# Swaps in a nanobody against an aspartate carbamoyltransferase regulatory chain

Target, the aspartate carbamoyltransferase regulatory chain of Cuniculiplasma: MSEEKVLKINKISDGIVIDHINPGAALEVLSVLKINGRDKLTVSVLMNVPSKKDGTKDIVKVENRKLAKKELDLISIVSPNATINVIEKFEIKEKFSVRIPREVRSIIKCSNQNCVTNSKEPVESSFKIEIEKNSEKFRCHYCERTMDIKEVRESLMK

Starting nanobody (VHH): QVQLVESGGGLVQAGGSLRLSCAASGLLIEYYSMGWFRQAPGKEREFVAAIGMDGNTEYADSVKGRFTISRDNSKNTQYLQMNSLKPEDTAVYYCAATRSDELSDIDVYDYWGQGTQVTVSS

Modelled complex:
């Protein structure tokens, strides 16, 4: 009800609507997408709006924008319950939930300062994501250091 | 409803070429990894080729250098160009789609076509 009402009130012609963002996380989502107002995109942000599923949620709408694979991965880490709505010609053409992938490259900085990926060498970071007891564990391919999702999110905000 | 529809299969002599197409509806292929798998009589379905959302490609060793996967997001269609075909390539070829980046793992593919027969005569 409220989700559909919000979308209908603020329809966009083409772009994306990121729905069911954890309350308070909309700015984190904008940050990882590097949306800061200098790119001349039309952006709408709704914070702490009612949601039947979750009590409250945040919503981000970005006009004339598509999402790349790395951006979807970043959103999934910041707000794993988020739903992506792809809008074309004022219609939802695709709707899917983000999902944390089994492996990510280049988007997470390893917490081990001595890792080869943190040197001047041209080695991109690579992490396997494992689910242990209802939590995500990010294991570096090179040094085997693990990070929990809280550490990863803090690293992404730097 | 998601549908993946393969076309372009048929009978071809060894050394020949075929181009398979997979037209998608109910999803936008630009937000998926797209794959091709094949199943010969009496064998398990095996990975052939895939193209990820980033445009990265993977090929089974048996087809590398002979097959080329591509996609046209504006037509919502992926393609498999098969050159230098061998009798061993005879199989039903299936189009598949996943949101996973594990391109060669059959178990991550959520959507499947009904398949198109490719027969390579010696």
């Amino acid at each position: 009800m409220s989700e559909e009402k919000v979308l209908k009130i603020n329809k966009i012609s083409d772009g994306i609507v990121i729905d069911h963002i954890n309350p308070g996380a909309a700015l984190e989502v904008l940050s990882v997408l590097k949306i800061n107002g200098r790119d001349k995109l039309t952006v709408s942000v709704l914070m702490n709006v009612p949601s039947k599923k979750d009590g409250t949620k945040d919503i981000v709408k970005v006009e004339n924008r598509k999402l790349a694979k790395k951006e979807l991965d970043l959103i999934s880490i910041v707000s794993p319950n988020a739903t992506i709505n792809v809008i074309e010609k004022f219609e939802i053409k695709e709707k899917f939930s983000v999902r944390i992938p089994r492996e990510v490259r280049s988007i997470i900085k390893c917490s081990n300062q001595n890792c080869v990926t943190n040197s001047k060498e041209p080695v991109e970071s690579s992490f396997k994501i494992e689910i242990e007891k209802n939590s995500e564990k990010f294991r570096c391919h090179y040094c085997e250091r693990t990070m929990d999702i809280k550490e990863v999110r803090e690293s992404l905000m730097k | 409803q998601v549908q993946l529809v393969e076309s372009g299969g048929g009978l071809v002599q060894a050394g020949g070429s075929l181009r398979l197409s997979c037209a998608a509806s109910g999803l936008l292929i630009e937000y998926y990894s797209m794959g091709w798998f094949r199943q010969a009589p009496g064998k398990e379905r095996e990975f052939v080729a895939a193209i990820g959302m980033d445009g990265n490609t993977e090929y089974a060793d048996s087809v590398k250098g002979r097959f080329t996967i591509s996609r046209d997001n504006s037509k919502n269609t992926q393609y498999l160009q098969m050159n230098s075909l061998k009798p061993e390539d005879t199989a039903v070829y299936y189009c598949a789609a996943t949101r996973s980046d594990e391109l060669s793992d059959i178990d991550v593919y959520d959507y499947w076509g009904q398949g198109t027969q490719v027969t390579v005569s010696s």

Residues are numbered sequentially along each chain, not by an antibody scheme. The target site combined hydrophobic residues (L67, L72, V86, F96), basic ones (K66, K69, K93, R99, R102) and acidic ones such as E94. All structures and changes in binding described here were predicted, and none was measured.

## 1. L28P and M53W

Binder L28, in CDR1, lay against target V86, K93 and E94 and made a backbone hydrogen bond to E94. M53, in CDR2, rested on target A68, K69 and L72. Swapping both was expected to hurt badly relative to the starting design.

The mutant could not be placed reliably on the target. Proline lacks a backbone NH and tryptophan needs more room than methionine, so either could have spoiled the fit.

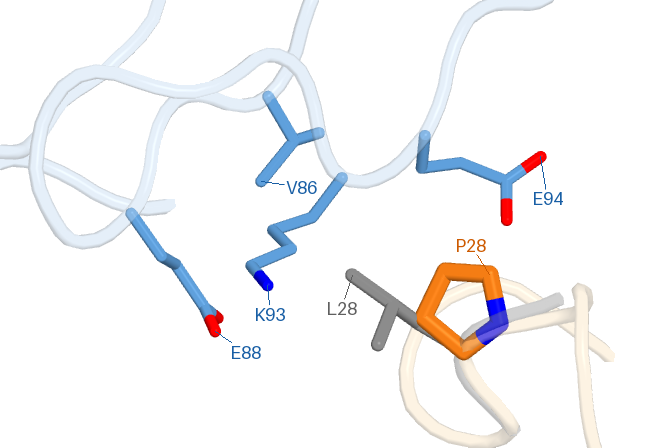
L28P laid onto the earlier pose, with the old side chain gray, the new one orange, and target V86, E88, K93 and E94 blue. In every panel, a dashed line is a polar contact in that particular model; the discussion ignores those that don't recur across predictions.

## 2. Y32R and S33P

In CDR1, Y32 leaned on target E94 and hydrogen-bonded to it, while S33 had no lasting contact. This mutant was superior by the score and became the best design so far.

R32 formed a salt bridge with target E94, as did binder R99, while P33 stayed off the target. Charge pairing may have helped, or proline may have stiffened the loop; the swaps were not tested separately.

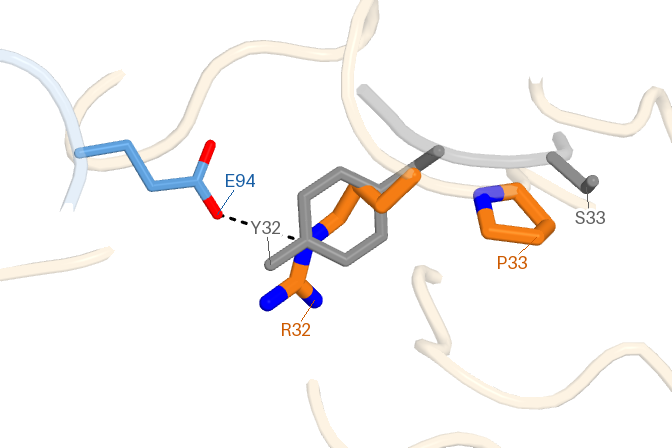
Y32R and S33P with target E94.

## 3. L27M and R99K

L27 in CDR1 only grazed target K93 and E94. Binder R99, in CDR3, paired with target E94 and lay against F96. The swaps were expected to hurt and were dropped.

M27 remained peripheral, and K99 kept neither contact. Lysine preserves the charge, so arginine's reach and flat guanidinium group probably mattered.

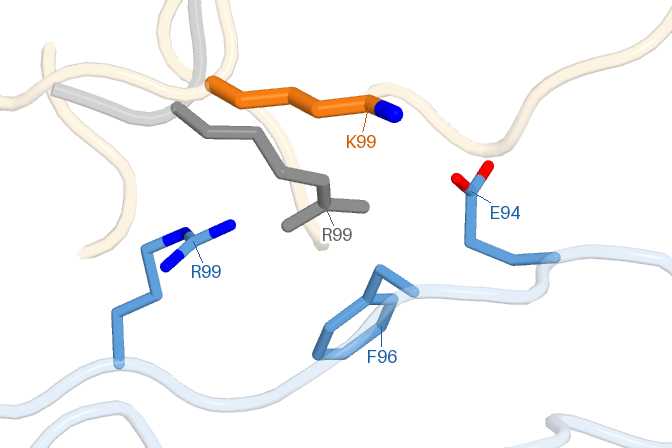
Binder R99K with target E94, F96 and R99.

## 4. G26E and L28S

In CDR1, G26 brushed target K93, and L28 covered target V86, K93 and E94. By the score, the mutant was inferior to the best design so far.

E26 merely skimmed target K93 and E94. S28 kept the backbone hydrogen bond but lost the packing, suggesting that serine was too small and polar for this patch.

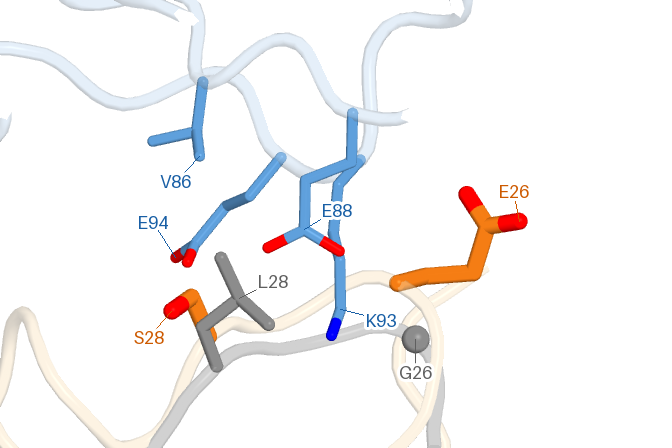
L28S and G26E with target V86, E88, K93 and E94.

## 5. Y31N and D101N

Y31 in CDR1 sat against target L67, V86 and F96 and hydrogen-bonded to the L67 backbone. D101 in CDR3 formed a salt bridge with target K69. Together the swaps were expected to hurt greatly.

No dependable binding pose emerged. Removing an aromatic ring from a hydrophobic patch and neutralizing a charge were both plausible causes.

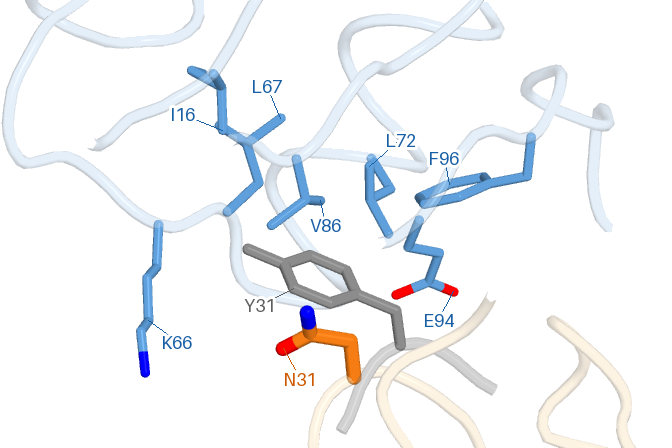
Y31N among target residues including L67, L72, V86 and F96.

## 6. L28Y and D101N

This mutant enlarged binder L28, beside target V86, K93 and E94, and again removed the charge paired with target K69. It was far inferior by the score.

The complex was too uncertain to assign contacts. The recurrence cast suspicion on D101N, although tyrosine might also have fitted poorly.

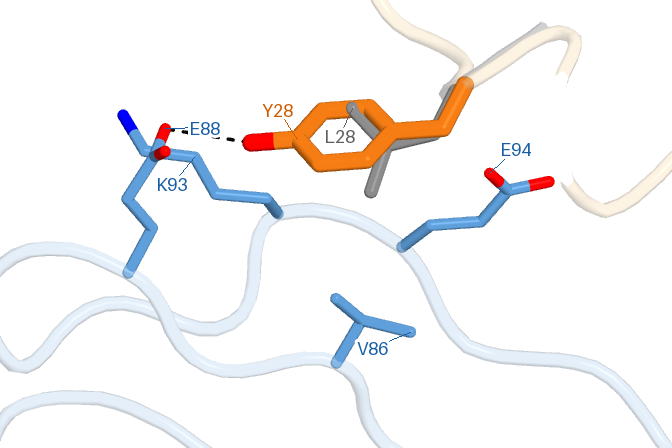
L28Y with target V86, E88, K93 and E94.

## 7. E30Y and S100D

E30 in CDR1 lay along target K66 in a salt bridge, and S100 in CDR3 hardly reached target R99. The pair was expected to help, and it joined R32 and P33 in the best design so far.

Y30 kept the packing on K66, while D100 formed salt bridges with target R99 and R102. Binder D101 settled against R102 and lost its bridge to target K69, and binder E102 lost its bridge to R102. An acid between two arginines could explain the gain, though Y30 may have contributed.

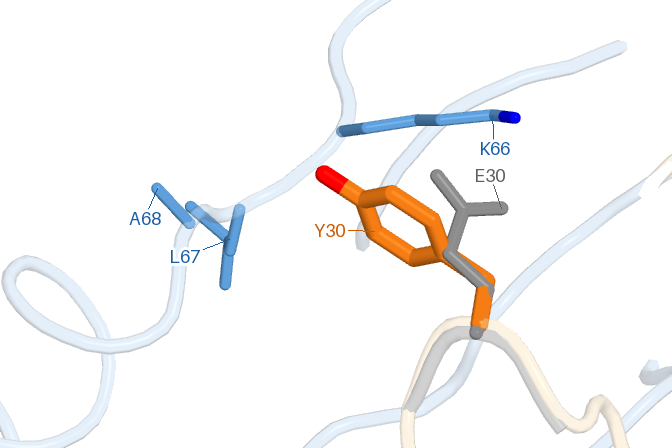
E30Y with target K66, L67 and A68.

## 8. L27Y and R32N

Both CDR1 residues met target E94, L27 glancingly and R32 through a salt bridge. The mutant proved far inferior by the score.

It had no trustworthy pose. A bulky ring at position 27 might have disturbed the loop, but this mutant alone could not separate that from the lost charge.

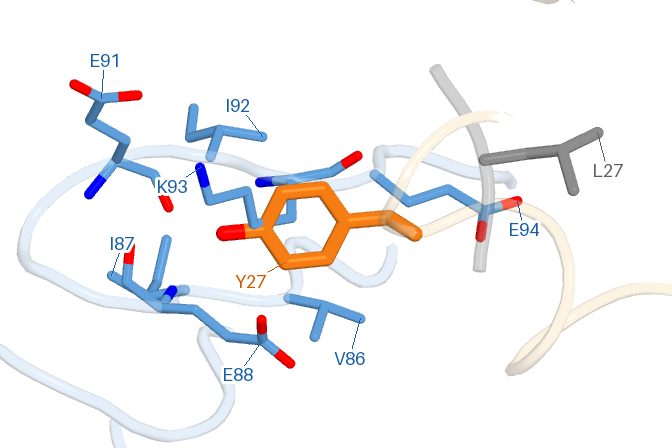
L27Y laid onto the earlier pose, near target residues including E88, K93 and E94.

## 9. Y31H and R32H

Binder Y31 now contacted target L72 as well as L67, V86 and F96, and binder R32 paired with target E94. Histidines at both positions were expected to hurt severely.

The nanobody's placement became uncertain. Histidine is smaller and more polar than tyrosine and mostly uncharged, so it probably replaced neither residue's interactions.

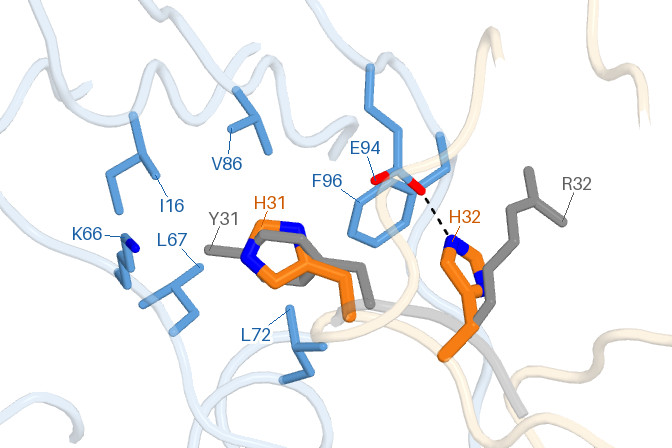
Y31H and R32H with target residues including L67, V86, E94 and F96.

## 10. Y30Q and R99I

Binder Y30 rested on target K66, and binder R99 on target F96. The score placed this mutant as far inferior to the best design so far.

Q30 scarcely met K66, and I99 lay against target R99 instead of F96. Binder L28 lost its packing on target K93 and E94, and M53 on target A68, although binder E102 regained its bridge to target R102. Such scattered losses suggested that the whole nanobody had shifted.

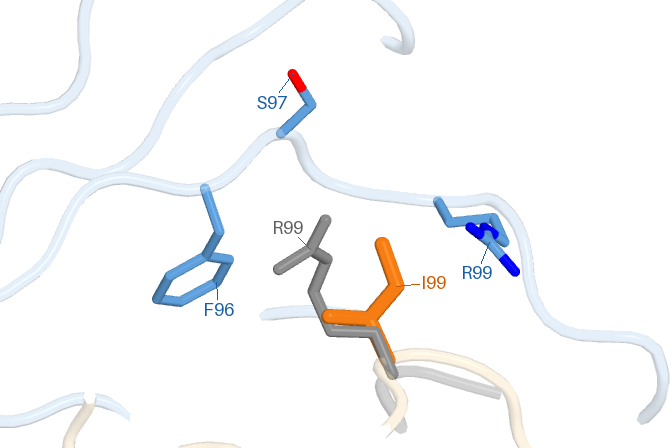
Binder R99I with target F96, S97 and R99.

## 11. R32S and D100L

These swaps replaced binder R32, paired with target E94, and binder D100, paired with target R99 and R102. They were expected to make little difference and were not kept.

S32 only brushed E94, and L100 leaned on target R99. Binder D101 left R102 to pair with target K69 again, and binder E102 paired with R102. These neighbouring acids may have compensated for the lost salt bridges.

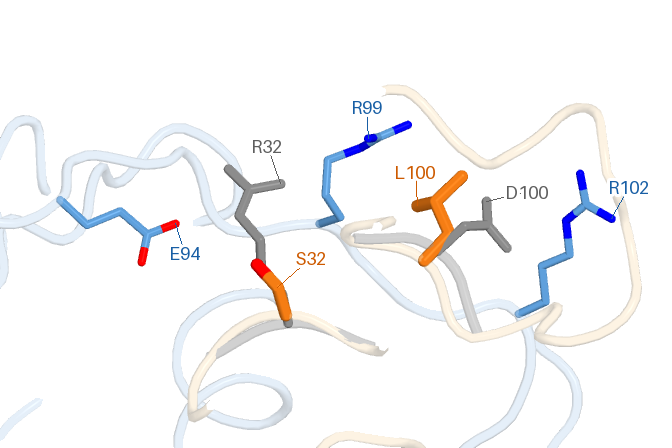
D100L and R32S with target E94, R99 and R102.

## 12. D54W and E102W

D54 in CDR2 lay against target K69, and E102 in CDR3 against target R102. With two tryptophans, the mutant was inferior by the score.

Each ring kept the old partner without adding another, while binder D101 moved from R102 to K69. Losing two acids beside a basic surface may have been the cost.

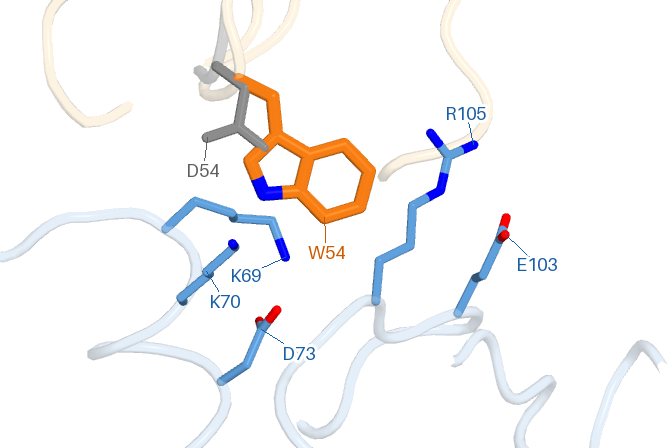
D54W with target residues including K69, K70 and D73.

## 13. L27G and Y31W

In CDR1, L27 lightly touched target E94, while Y31 occupied the patch formed by target L67, L72, V86 and F96. These swaps were expected to hurt a great deal.

No reliable complex was predicted. Tryptophan is larger than tyrosine and lacks its hydroxyl, so it may have fitted poorly; glycine may also have loosened the loop.

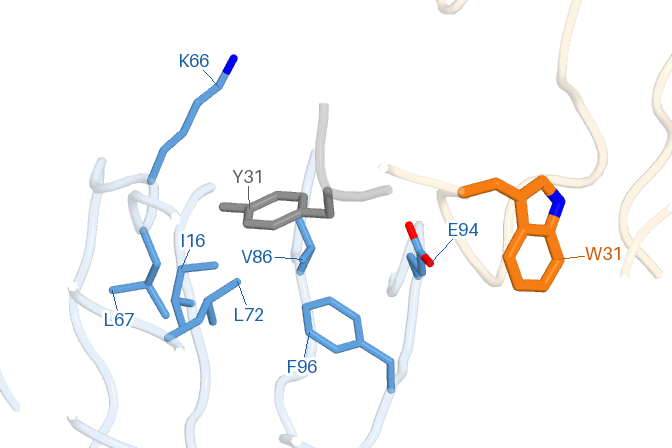
Y31W laid onto the earlier pose, among target residues including L67, L72, V86 and F96.

## 14. L27E and Y31D

Acids replaced the same binder residues, L27 near target E94 and Y31 on the hydrophobic patch. By the score, the result was far inferior.

Again the pose was unresolved. Burying aspartate among nonpolar groups would probably be costly, and target E94 might have repelled E27.

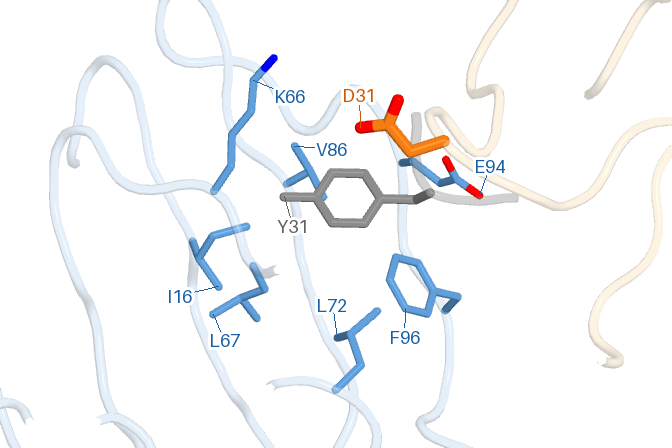
Y31D laid onto the earlier pose, with target residues including L67, V86 and F96.

## 15. L28F and E102G

Binder L28 contacted target V86, K93 and E94, and binder E102 rested on target R102. The mutant was about level by the score, so the best design so far stood.

F28 kept leucine's contacts, including the backbone hydrogen bond, and reached target E88. G102 nearly lost touch with R102, but binder D105 paired with that arginine and binder D101 met target P101. Position 28 apparently had room for a nonpolar ring, though gains and losses may have cancelled.

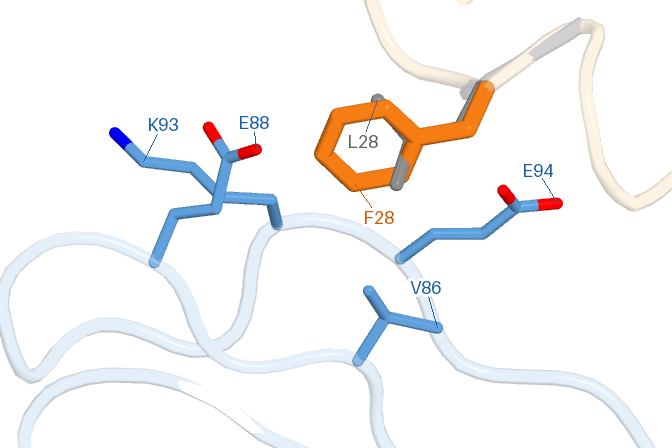
L28F with target V86, E88, K93 and E94.

## 16. R32N and D54P

Binder R32 formed a salt bridge with target E94, and binder D54 leaned on target K69. The swaps were expected neither to help nor to hurt appreciably, and were not carried forward.

N32 hydrogen-bonded to E94 and P54 stayed against K69, while binder D101 lost its packing on target R102. A neutral polar residue thus seemed adequate at 32, pointing to L27Y as the likelier problem in mutant 8.

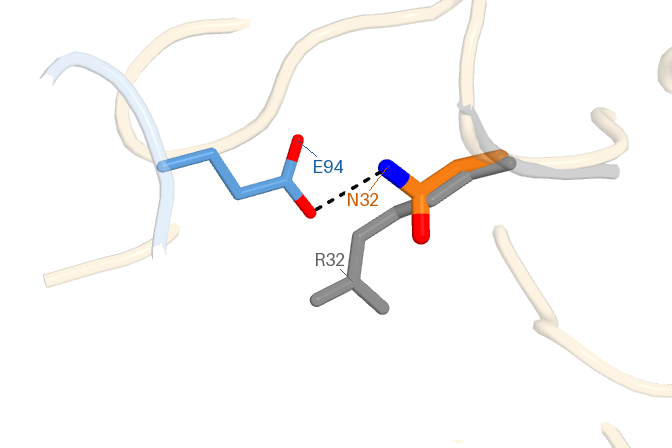
R32N with target E94.

## 17. Y30I and R99W

Binder Y30 lay along target K66, and binder R99 against target F96. This pair of swaps was expected to hurt sharply.

I30 made no lasting contact. W99 touched target L72, F96 and R99, binder D110 paired with target R99, and binder D101 moved from target R102 to K69. These added contacts did not explain the outcome; losing the K66 packing or the binder's arginine may have outweighed them.

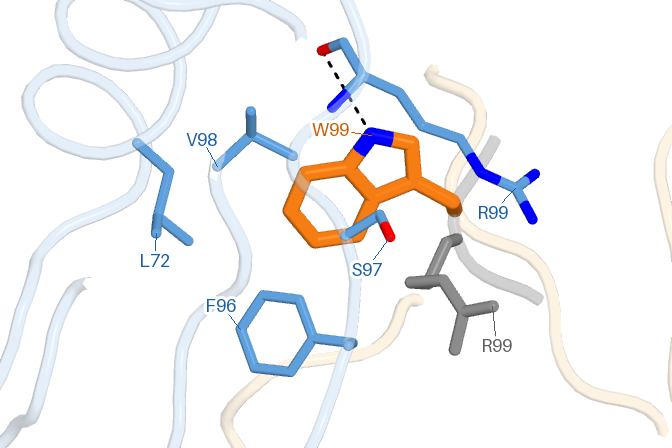
Binder R99W with target residues including L72, F96 and R99.

## The final design and what the target favors

The best design overall was mutant 7: QVQLVESGGGLVQAGGSLRLSCAASGLLIYYRPMGWFRQAPGKEREFVAAIGMDGNTEYADSVKGRFTISRDNSKNTQYLQMNSLKPEDTAVYYCAATRDDELSDIDVYDYWGQGTQVTVSS

It carried E30Y, Y32R, S33P and S100D, was far superior to the start by the score, and had a confidently predicted interface.

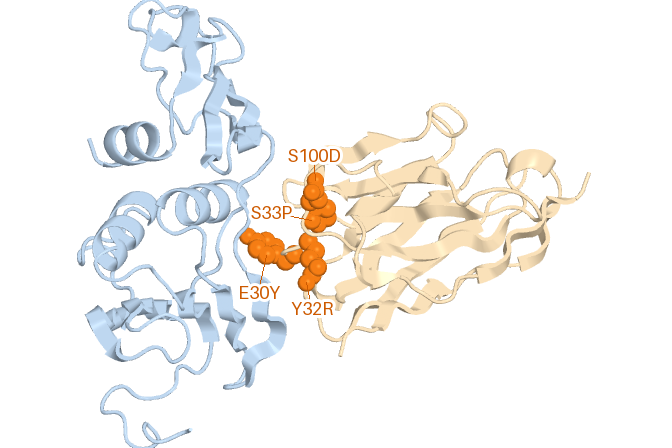
The final complex, with the target pale blue, the binder pale orange and the side chains that differ from the start as orange spheres.

In CDR1, the predictions favored tyrosine at 31, covering target L67, L72, V86 and F96 and hydrogen-bonding to the L67 backbone. They favored leucine or phenylalanine at 28, with a backbone hydrogen bond to target E94, and a residue at 30 that lay along target K66, as tyrosine did. R32 paired with target E94, though serine and asparagine were tolerated in some combinations. In CDR2, M53 covered target A68, K69 and L72.

In CDR3, the predictions favored arginine at 99 against target F96, followed by acids at 100 to 102 facing target R99 and R102. Individual salt bridges there appeared exchangeable.

They disfavored mutants that replaced binder Y31 or R99, neutralized D101, put proline, serine or tyrosine at 28, put tyrosine at 27, or added tryptophan at 53, 54 or 102. Every swap was tested with a partner, so each of these single-position preferences remains an inference.